# Side-chain substitutions in a minibinder against a DsbD N-terminal domain-containing protein

A binder at this site had to accommodate several kinds of chemistry at once: an exposed strand edge offering backbone hydrogen bonds, a sheet face mixing basic, acidic and amide side chains, and a short helix presenting leucine and tyrosine. The target was a thiol:disulfide interchange protein DsbD N-terminal domain-containing protein from Gammaproteobacteria, and the binder was a 63-residue miniprotein. All structures and effects came from comparing computed models of the complex, and none was measured.

Target sequence: MLRLSKFSILCILLTWNLASSAPELIAEFKGTGNQTTVEFSVTAPWILDWRINSDYNKMVSFDLDLVDGTTGVLQGNVLRAKALGNGVRMFTTSGKYRFRINASFIRWHLKVQELTNEEAELYKPRRPR

Starting binder sequence: QQNYQFNFSFSSIEAMIAFLEYLEAELERVLAAGDEDDQDARDDEENLRARIAYIREQIAEAQ

Here is the predicted structure of the unmutated complex.
């Protein structure tokens, strides 16, 4: 006589629709200049939404690395830029990480968001033949 | 004037349109928050407007 499952199914469907319209925010970091962030944990697929801003439009530099959260071992260079801009980078590896930022004359803003599989399809490159 | 770098990858025109809808909703949320004296909020609005314009251009070029 358990009727809970029918209501749970409806709630799950509603939750999935909401999640499909907006990625889940896991971590957000803002700053200027050099910094290594605190650790964050993600389950793939996930994105980094990055934005770099400045009062200057020359002599800016931004170097962003993803490192293992515990060991600090470099996992990869995410972005190396000499101009302002913004973008999104998708990742397919789960884990505990930190960002290591080396920046000159840059206000930076990093958002880490986990994606559903449907959301992740938006960011994949068109398949080459 | 400033050259912005845009770094996005999309699977289709339909994916770009879906992303544009998401961005327009995000911009509306940022504007409704109304924190005009916060540099971070002004940076976010500027970045979103530039991103929206870029994605609209990419859609037009792909059609």
């Amino acid at each position: 006589m358990l009727r809970l499952s029918k209501f749970s199914i409806l709630c799950i469907l509603l939750t999935w629709n909401l999640a499909s319209s907006a990625p889940e925010l896991i971590a957000e970091f803002k700053g200027t200049g050099n910094q290594t962030t605190v650790e964050f944990s993600v389950t793939a697929p996930w994105i980094l939404d990055w934005r770099i801003n400045s009062d200057y439009n020359k002599m800016v530099s931004f170097d962003l690395d993803l490192v293992d959260g515990t060991t600090g071992v470099l996992q990869g260079n995410v972005l190396r830029a000499k101009a302002l801009g913004n973008g999104v980078r998708m990742f397919t590896t789960s884990g505990k990480y930190r960002f290591r930022i080396n920046a000159s004359f840059i206000r930076w803003h990093l958002k880490v968001q986990e994606l559903t599989n449907e959301e992740a399809e938006l960011y994949k490159p068109r398949r080459p033949r | 004037q400033q050259n912005y770098q845009f770094n996005f990858s999309f699977s289709s025109i339909e994916a770009m349109i879906a992303f544009l809808e998401y961005l327009e909703a995000e911009l509306e949320r940022v504007l409704a928050a109304g924190d005009e004296d916060d540099q971070d909020a002004r940076d976010d609005e500027e970045n979103l407007r530039a991103r929206i314009a870029y994605i609209r251009e990419q859609i037009a070029e792909a059609q």

In the starting model, a binder strand paired with target residues Leu84 to Val88. The binder's first helix lay against target Leu122 and Tyr123, and its second faced the charged sheet. Each variant was made from, and compared with, the best design up to that point, called the reference.

## Ser11Ala + Arg51Asp

This variant was predicted to bind far worse and gave no reliable pose. In the reference, binder Ser11, in a loop, hydrogen-bonded to the backbone of target Glu121 and Lys124. Binder Arg51, in the second helix, paired with target Asp49 and hydrogen-bonded to Asn86. Losing the hydroxyl or placing an acid beside Asp49 could each have been responsible.

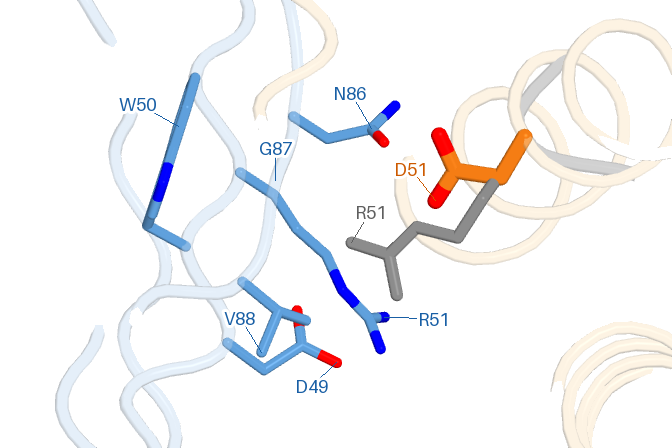
Binder Arg51Asp, overlaid on the reference pose near target Asp49, Arg51 and Asn86, with the old side chain gray, the new one orange and target residues blue. In every panel, a dashed line is a polar contact in that particular model; some don't hold up in repeat predictions, and the text doesn't count them.

## Tyr4Arg

Tyr4Arg was expected to reduce affinity. Just ahead of the binder's strand, the tyrosine had rested on target Leu84 and Gly85, whereas arginine only grazed these and nearby Ile52 and Asn53. A flat ring probably covered this patch better than a flexible, charged chain.

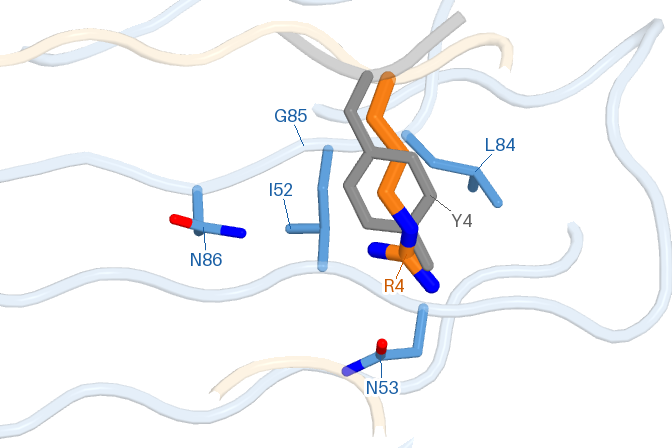
Binder Tyr4Arg beside target Ile52, Asn53, Leu84 and Gly85.

## Ala15Leu + Phe19Leu

Together, these first-helix substitutions were predicted to diminish binding greatly. Leu15 still touched target Leu122, but Leu19 only brushed Leu122 and Tyr123, having lost the phenylalanine's packing on Tyr123. The binder shifted, and its strand lost a backbone hydrogen bond to target Leu84. Added bulk at 15, the missing ring at 19, or both may have unseated it.

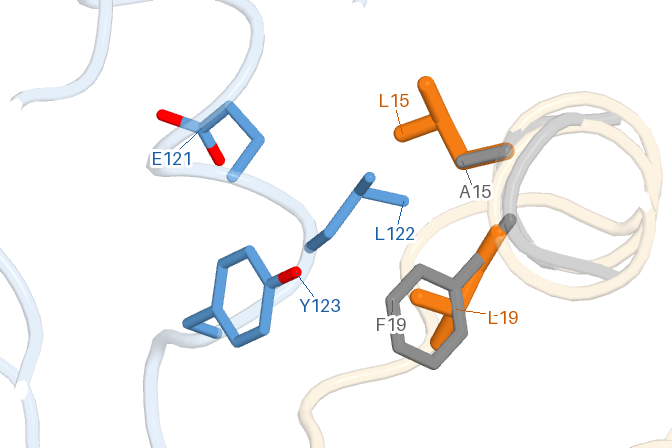
Binder Ala15Leu + Phe19Leu near target Leu122 and Tyr123, with the old binder overlaid on the new pose.

## Phe6His

Predicted binding was essentially unchanged by Phe6His, and the reference was retained. This strand residue had packed against target Asn86, which histidine touched only lightly, while binder Phe10 gained contact with target Tyr123. A smaller, more polar ring appeared tolerable.

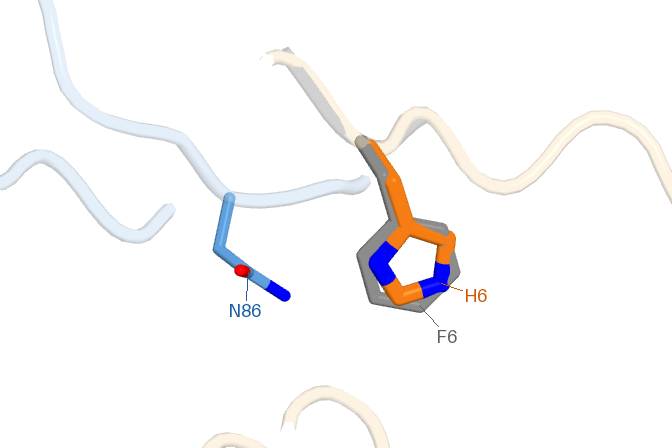
Binder Phe6His next to target Asn86.

## Asn47Leu + Arg51Leu

The double leucine variant was expected to be a much weaker binder, and it could not be placed with confidence. In the second helix, Asn47 had hydrogen-bonded to target Asn53, and binder Arg51 had engaged target Asp49 and Asn86. Leucine can supply neither side-chain hydrogen bonds nor charge, so these polar partners were presumably left unsatisfied.

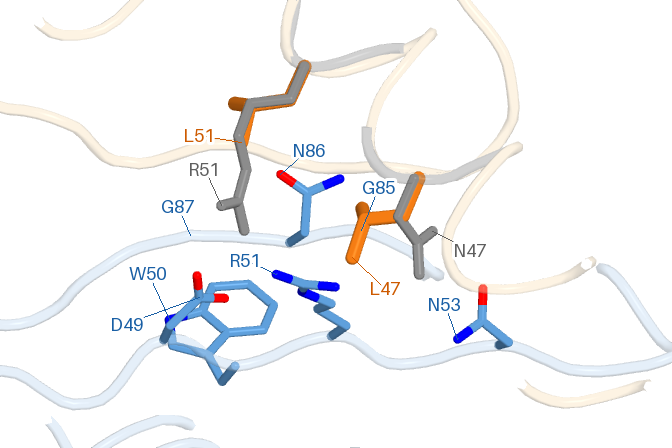
Binder Asn47Leu + Arg51Leu, overlaid on the reference pose near target Asp49, Arg51, Asn53 and Asn86.

## Ala18Val

Ala18Val was expected to enhance affinity and became the new reference. Alanine in the first helix had scarcely reached target Leu122, whereas valine packed against it. The extra methyl groups probably filled a small hydrophobic gap.

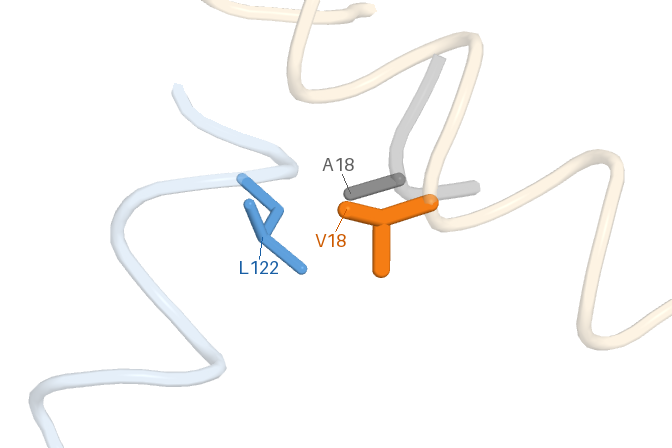
Binder Ala18Val facing target Leu122.

## Ile13Leu + Glu26Val

This pair was predicted to bind worse than the Val18 reference. Position 13, which had made no persistent target contact, gained only a glancing one with target Arg126. Further along the first helix, valine removed the salt bridge from Glu26 to target Lys111. That loss was the likelier cause, although it was not tested alone.

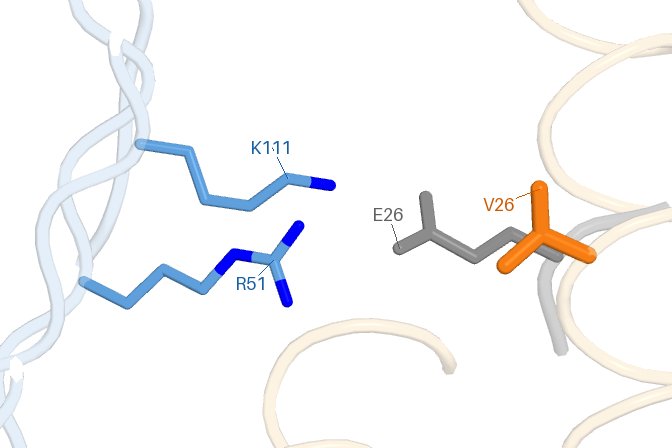
Binder Glu26Val near target Arg51 and Lys111.

## Phe6Leu

A large drop in affinity was predicted for Phe6Leu. Leucine packed against target Val88 instead of Asn86. Since histidine had been tolerated here, the position appeared to depend more on a flat ring than on hydrophobicity.

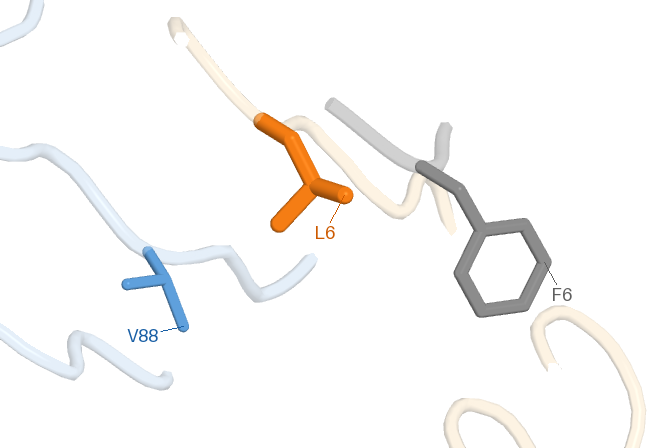
Binder Phe6Leu near target Val88, with the old binder overlaid on the new pose.

## Asn7His

Asn7His was predicted to boost binding and was carried forward alongside Val18. Like asparagine, histidine in this strand position packed on target Trp50 and kept the backbone hydrogen bonds to Asn86 and Val88. Its ring may have fitted the tryptophan better, but the unchanged contacts did not explain the gain.

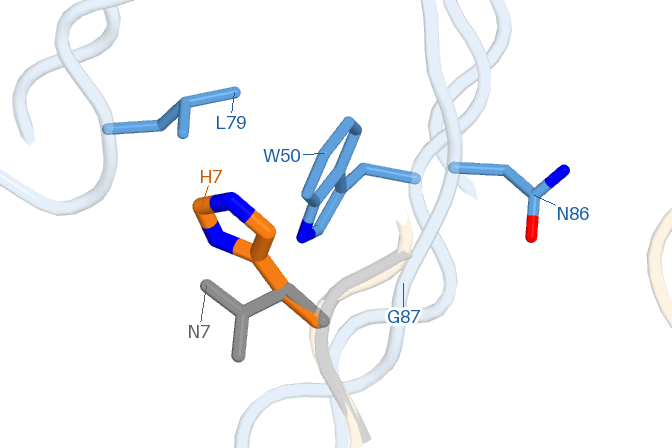
Binder Asn7His among target Trp50, Leu79 and Asn86.

## His7Asp + Asp44Tyr

The combination was expected to be a weaker binder. The pose shifted, and Asp7 formed a salt bridge with target Arg89 while losing Trp50 and the backbone bond to Asn86. In the second helix, Tyr44 merely packed on target Arg51, giving up the aspartate's salt bridges to Lys30 and Arg51 and its hydrogen bond to His109. Binder Asp40 picked up target Arg51 and His109, apparently without fully compensating.

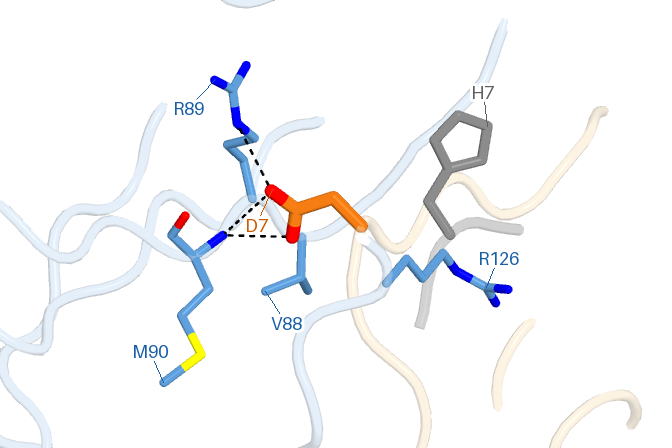
Binder His7Asp near target Val88 and Arg89, with the old binder overlaid on the new pose.

## His7Asp

On its own, His7Asp was also predicted to bind worse. Aspartate preserved the backbone pairing and the contact with target Trp50, so lost contacts were not the explanation. A carboxylate may be costly to bury against tryptophan. This result left the contribution of Tyr44 in the preceding variant uncertain.

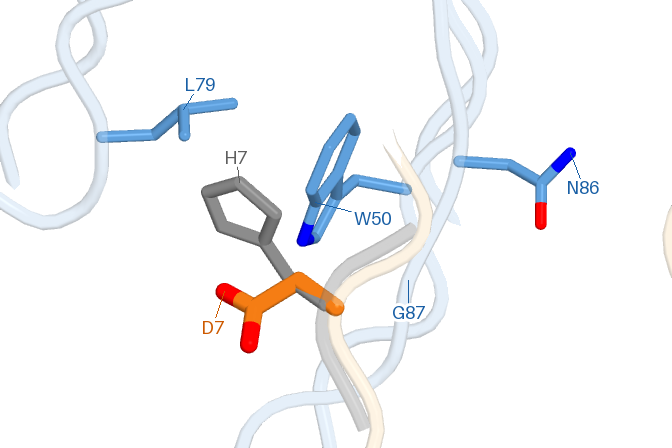
Binder His7Asp among target Trp50, Leu79 and Asn86.

## Phe10Trp

Phe10Trp was expected to reduce affinity sharply. The loop phenylalanine had packed against target Tyr123, and tryptophan lost that contact, making a backbone hydrogen bond to target Arg126 instead. The larger ring probably did not fit the same space.

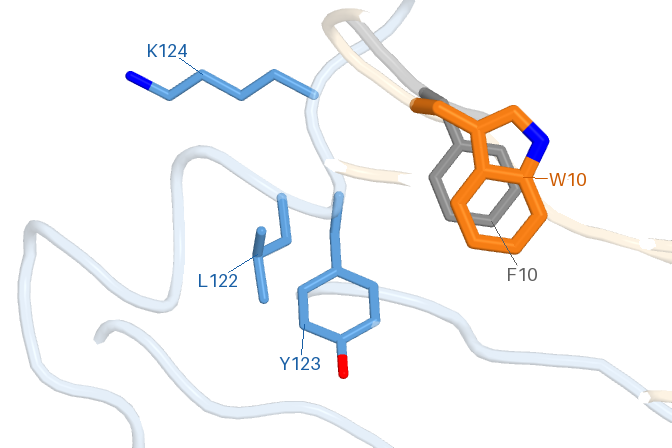
Binder Phe10Trp near target Leu122, Tyr123 and Lys124.

## Arg29Leu + Asn47His

This variant was predicted to bind better, and both substitutions joined Val18 and His7 in the reference. Position 29, in the first helix, had no lasting target contact either way. His47 kept the packing on target Arg51 and traded the hydrogen bond to Asn53 for bonds to Asn86 and the Ile52 backbone. Binder Asp43 now hydrogen-bonded to target Asn53, and binder Glu26 paired with target Arg51, though close to the like-charged Asp49. Bridging neighbouring target strands through His47 was a plausible cause, but neither substitution was isolated.

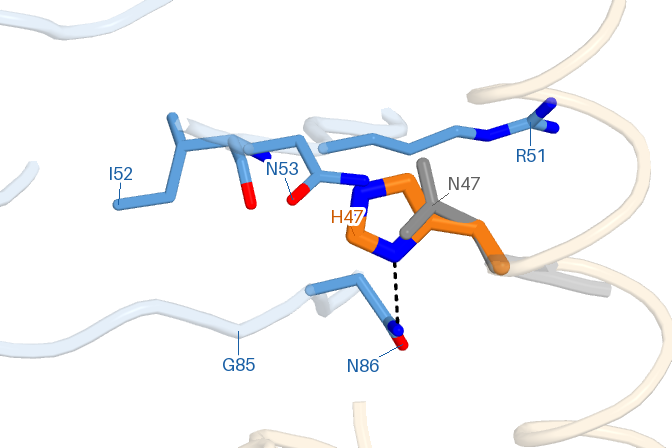
Binder Asn47His among target Arg51, Ile52, Asn53 and Asn86.

## Ser11Pro + Phe19Leu

These substitutions were predicted to diminish binding severely. Proline, which lacks both a hydroxyl and a backbone NH, packed on target Leu122 but lost the serine's hydrogen bonds to the backbone of Glu121, Leu122 and Lys124. Leu19 touched target Leu122 and Tyr123 but no longer reached Val88, and binder Phe10 left Tyr123. Either substitution could have loosened the hold on the target helix.

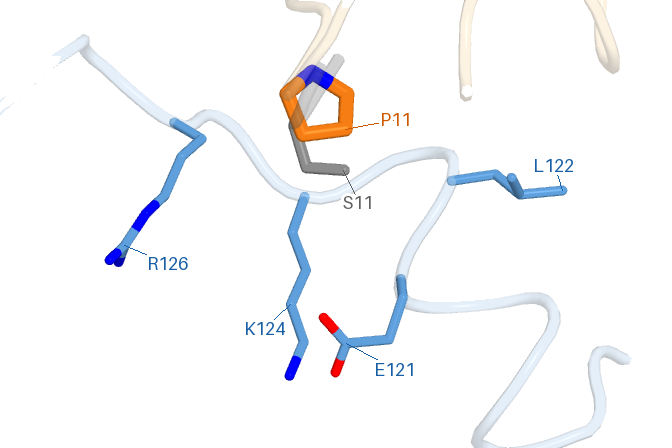
Binder Ser11Pro beside target Glu121, Leu122 and Lys124.

## Gln39Asp + His47Tyr

A far weaker binder was expected from this second-helix pair. Asp39 lost the glutamine's packing on target Arg107 and formed no salt bridge in its place. Tyr47 packed on and hydrogen-bonded to target Arg51 but gave up the bonds to Ile52 and Asn86. Tyrosine may have been too long to bridge them, although Asp39 could have shared the cost.

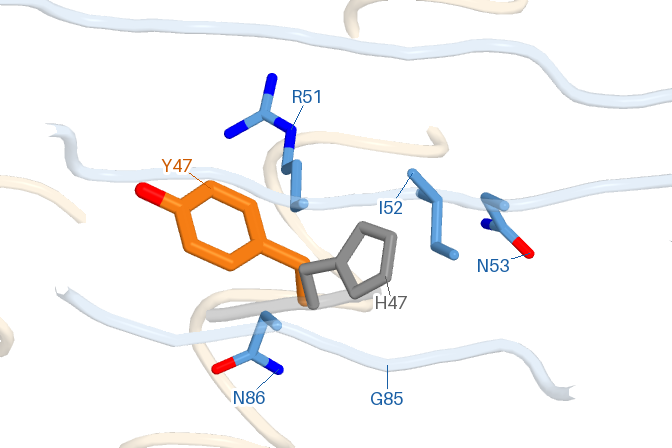
Binder His47Tyr among target Arg51, Ile52, Asn53 and Asn86.

## Phe6Glu

With Phe6Glu, the design was predicted to bind much worse. Glutamate left target Asn86 and only grazed Val88 and Arg126. The strand appeared to slip, with binder Asn3 and Tyr4 moving onto target Asn86. Like the leucine variant, this suggested that a ring at position 6 helped seat the strand.

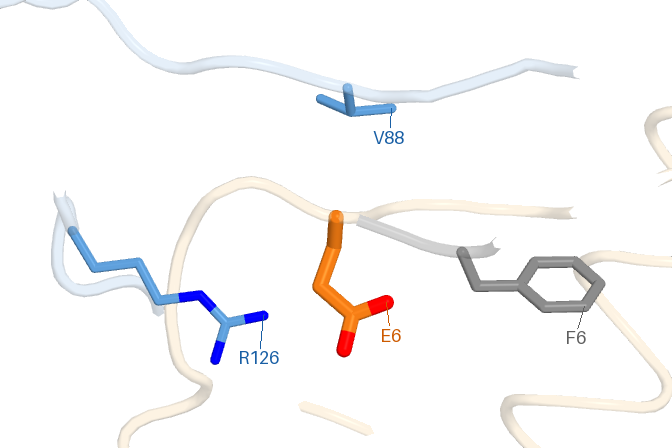
Binder Phe6Glu near target Val88 and Arg126, with the old binder overlaid on the new pose.

## Asp44Glu

Asp44Glu was expected to reduce affinity greatly, despite conserving the charge. Glutamate kept the salt bridge to target Arg51 but lost Lys30 and His109, with binder Asp40 taking over the bridge to Lys30. The extra methylene probably carried the carboxylate past the point where these partners converged.

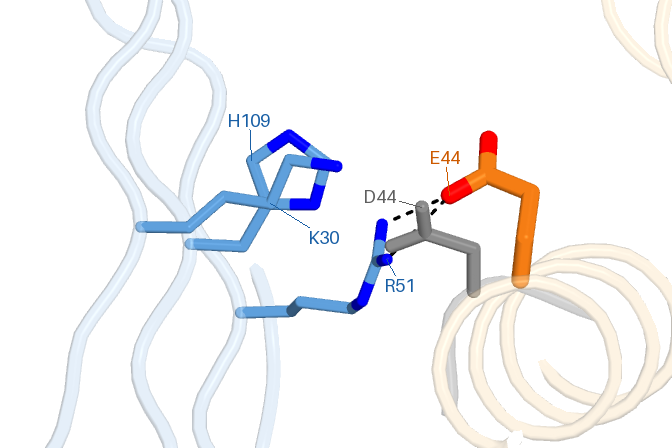
Binder Asp44Glu among target Lys30, Arg51 and His109.

## The resulting design and the preferences of the site

The best design overall carried Asn7His + Ala18Val + Arg29Leu + Asn47His. It was predicted to bind far better than the starting design, with a confidently modelled interface.

Final binder sequence: QQNYQFHFSFSSIEAMIVFLEYLEAELELVLAAGDEDDQDARDDEEHLRARIAYIREQIAEAQ

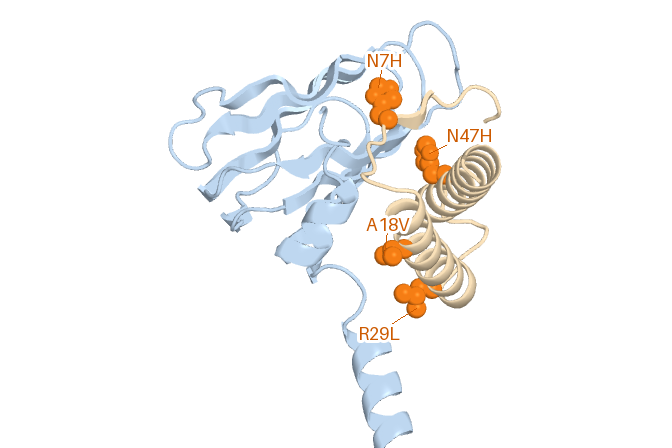
The whole final complex, with the target pale blue, the binder pale orange and side chains that differ from the start as orange spheres.

Along the target's Leu84 to Val88 edge, the predictions favored backbone pairing supported by rings: binder Tyr4 over Leu84 and Gly85, phenylalanine or histidine at 6 near Asn86, and His7 against Trp50. Arginine at 4, leucine or glutamate at 6, and aspartate at 7 were disfavored.

Around target Leu122 and Tyr123, they favored closely sized hydrophobic groups, with binder Val18 preferred to alanine and Phe10 to tryptophan. Keeping binder Ala15, Phe19 and the hydrogen-bonding Ser11 also appeared prudent, although these were changed only in pairs.

On the sheet face, the models favored polar groups of the right length, most clearly binder Asp44 among target Lys30, Arg51 and His109. Paired substitutions also supported binder His47 between target Ile52 and Asn86, binder Arg51 opposite target Asp49, and binder Glu26 by target Lys111. Overall, the predictions argued against replacing these polar groups with hydrophobic ones, and against assuming that a similar but longer side chain would fit.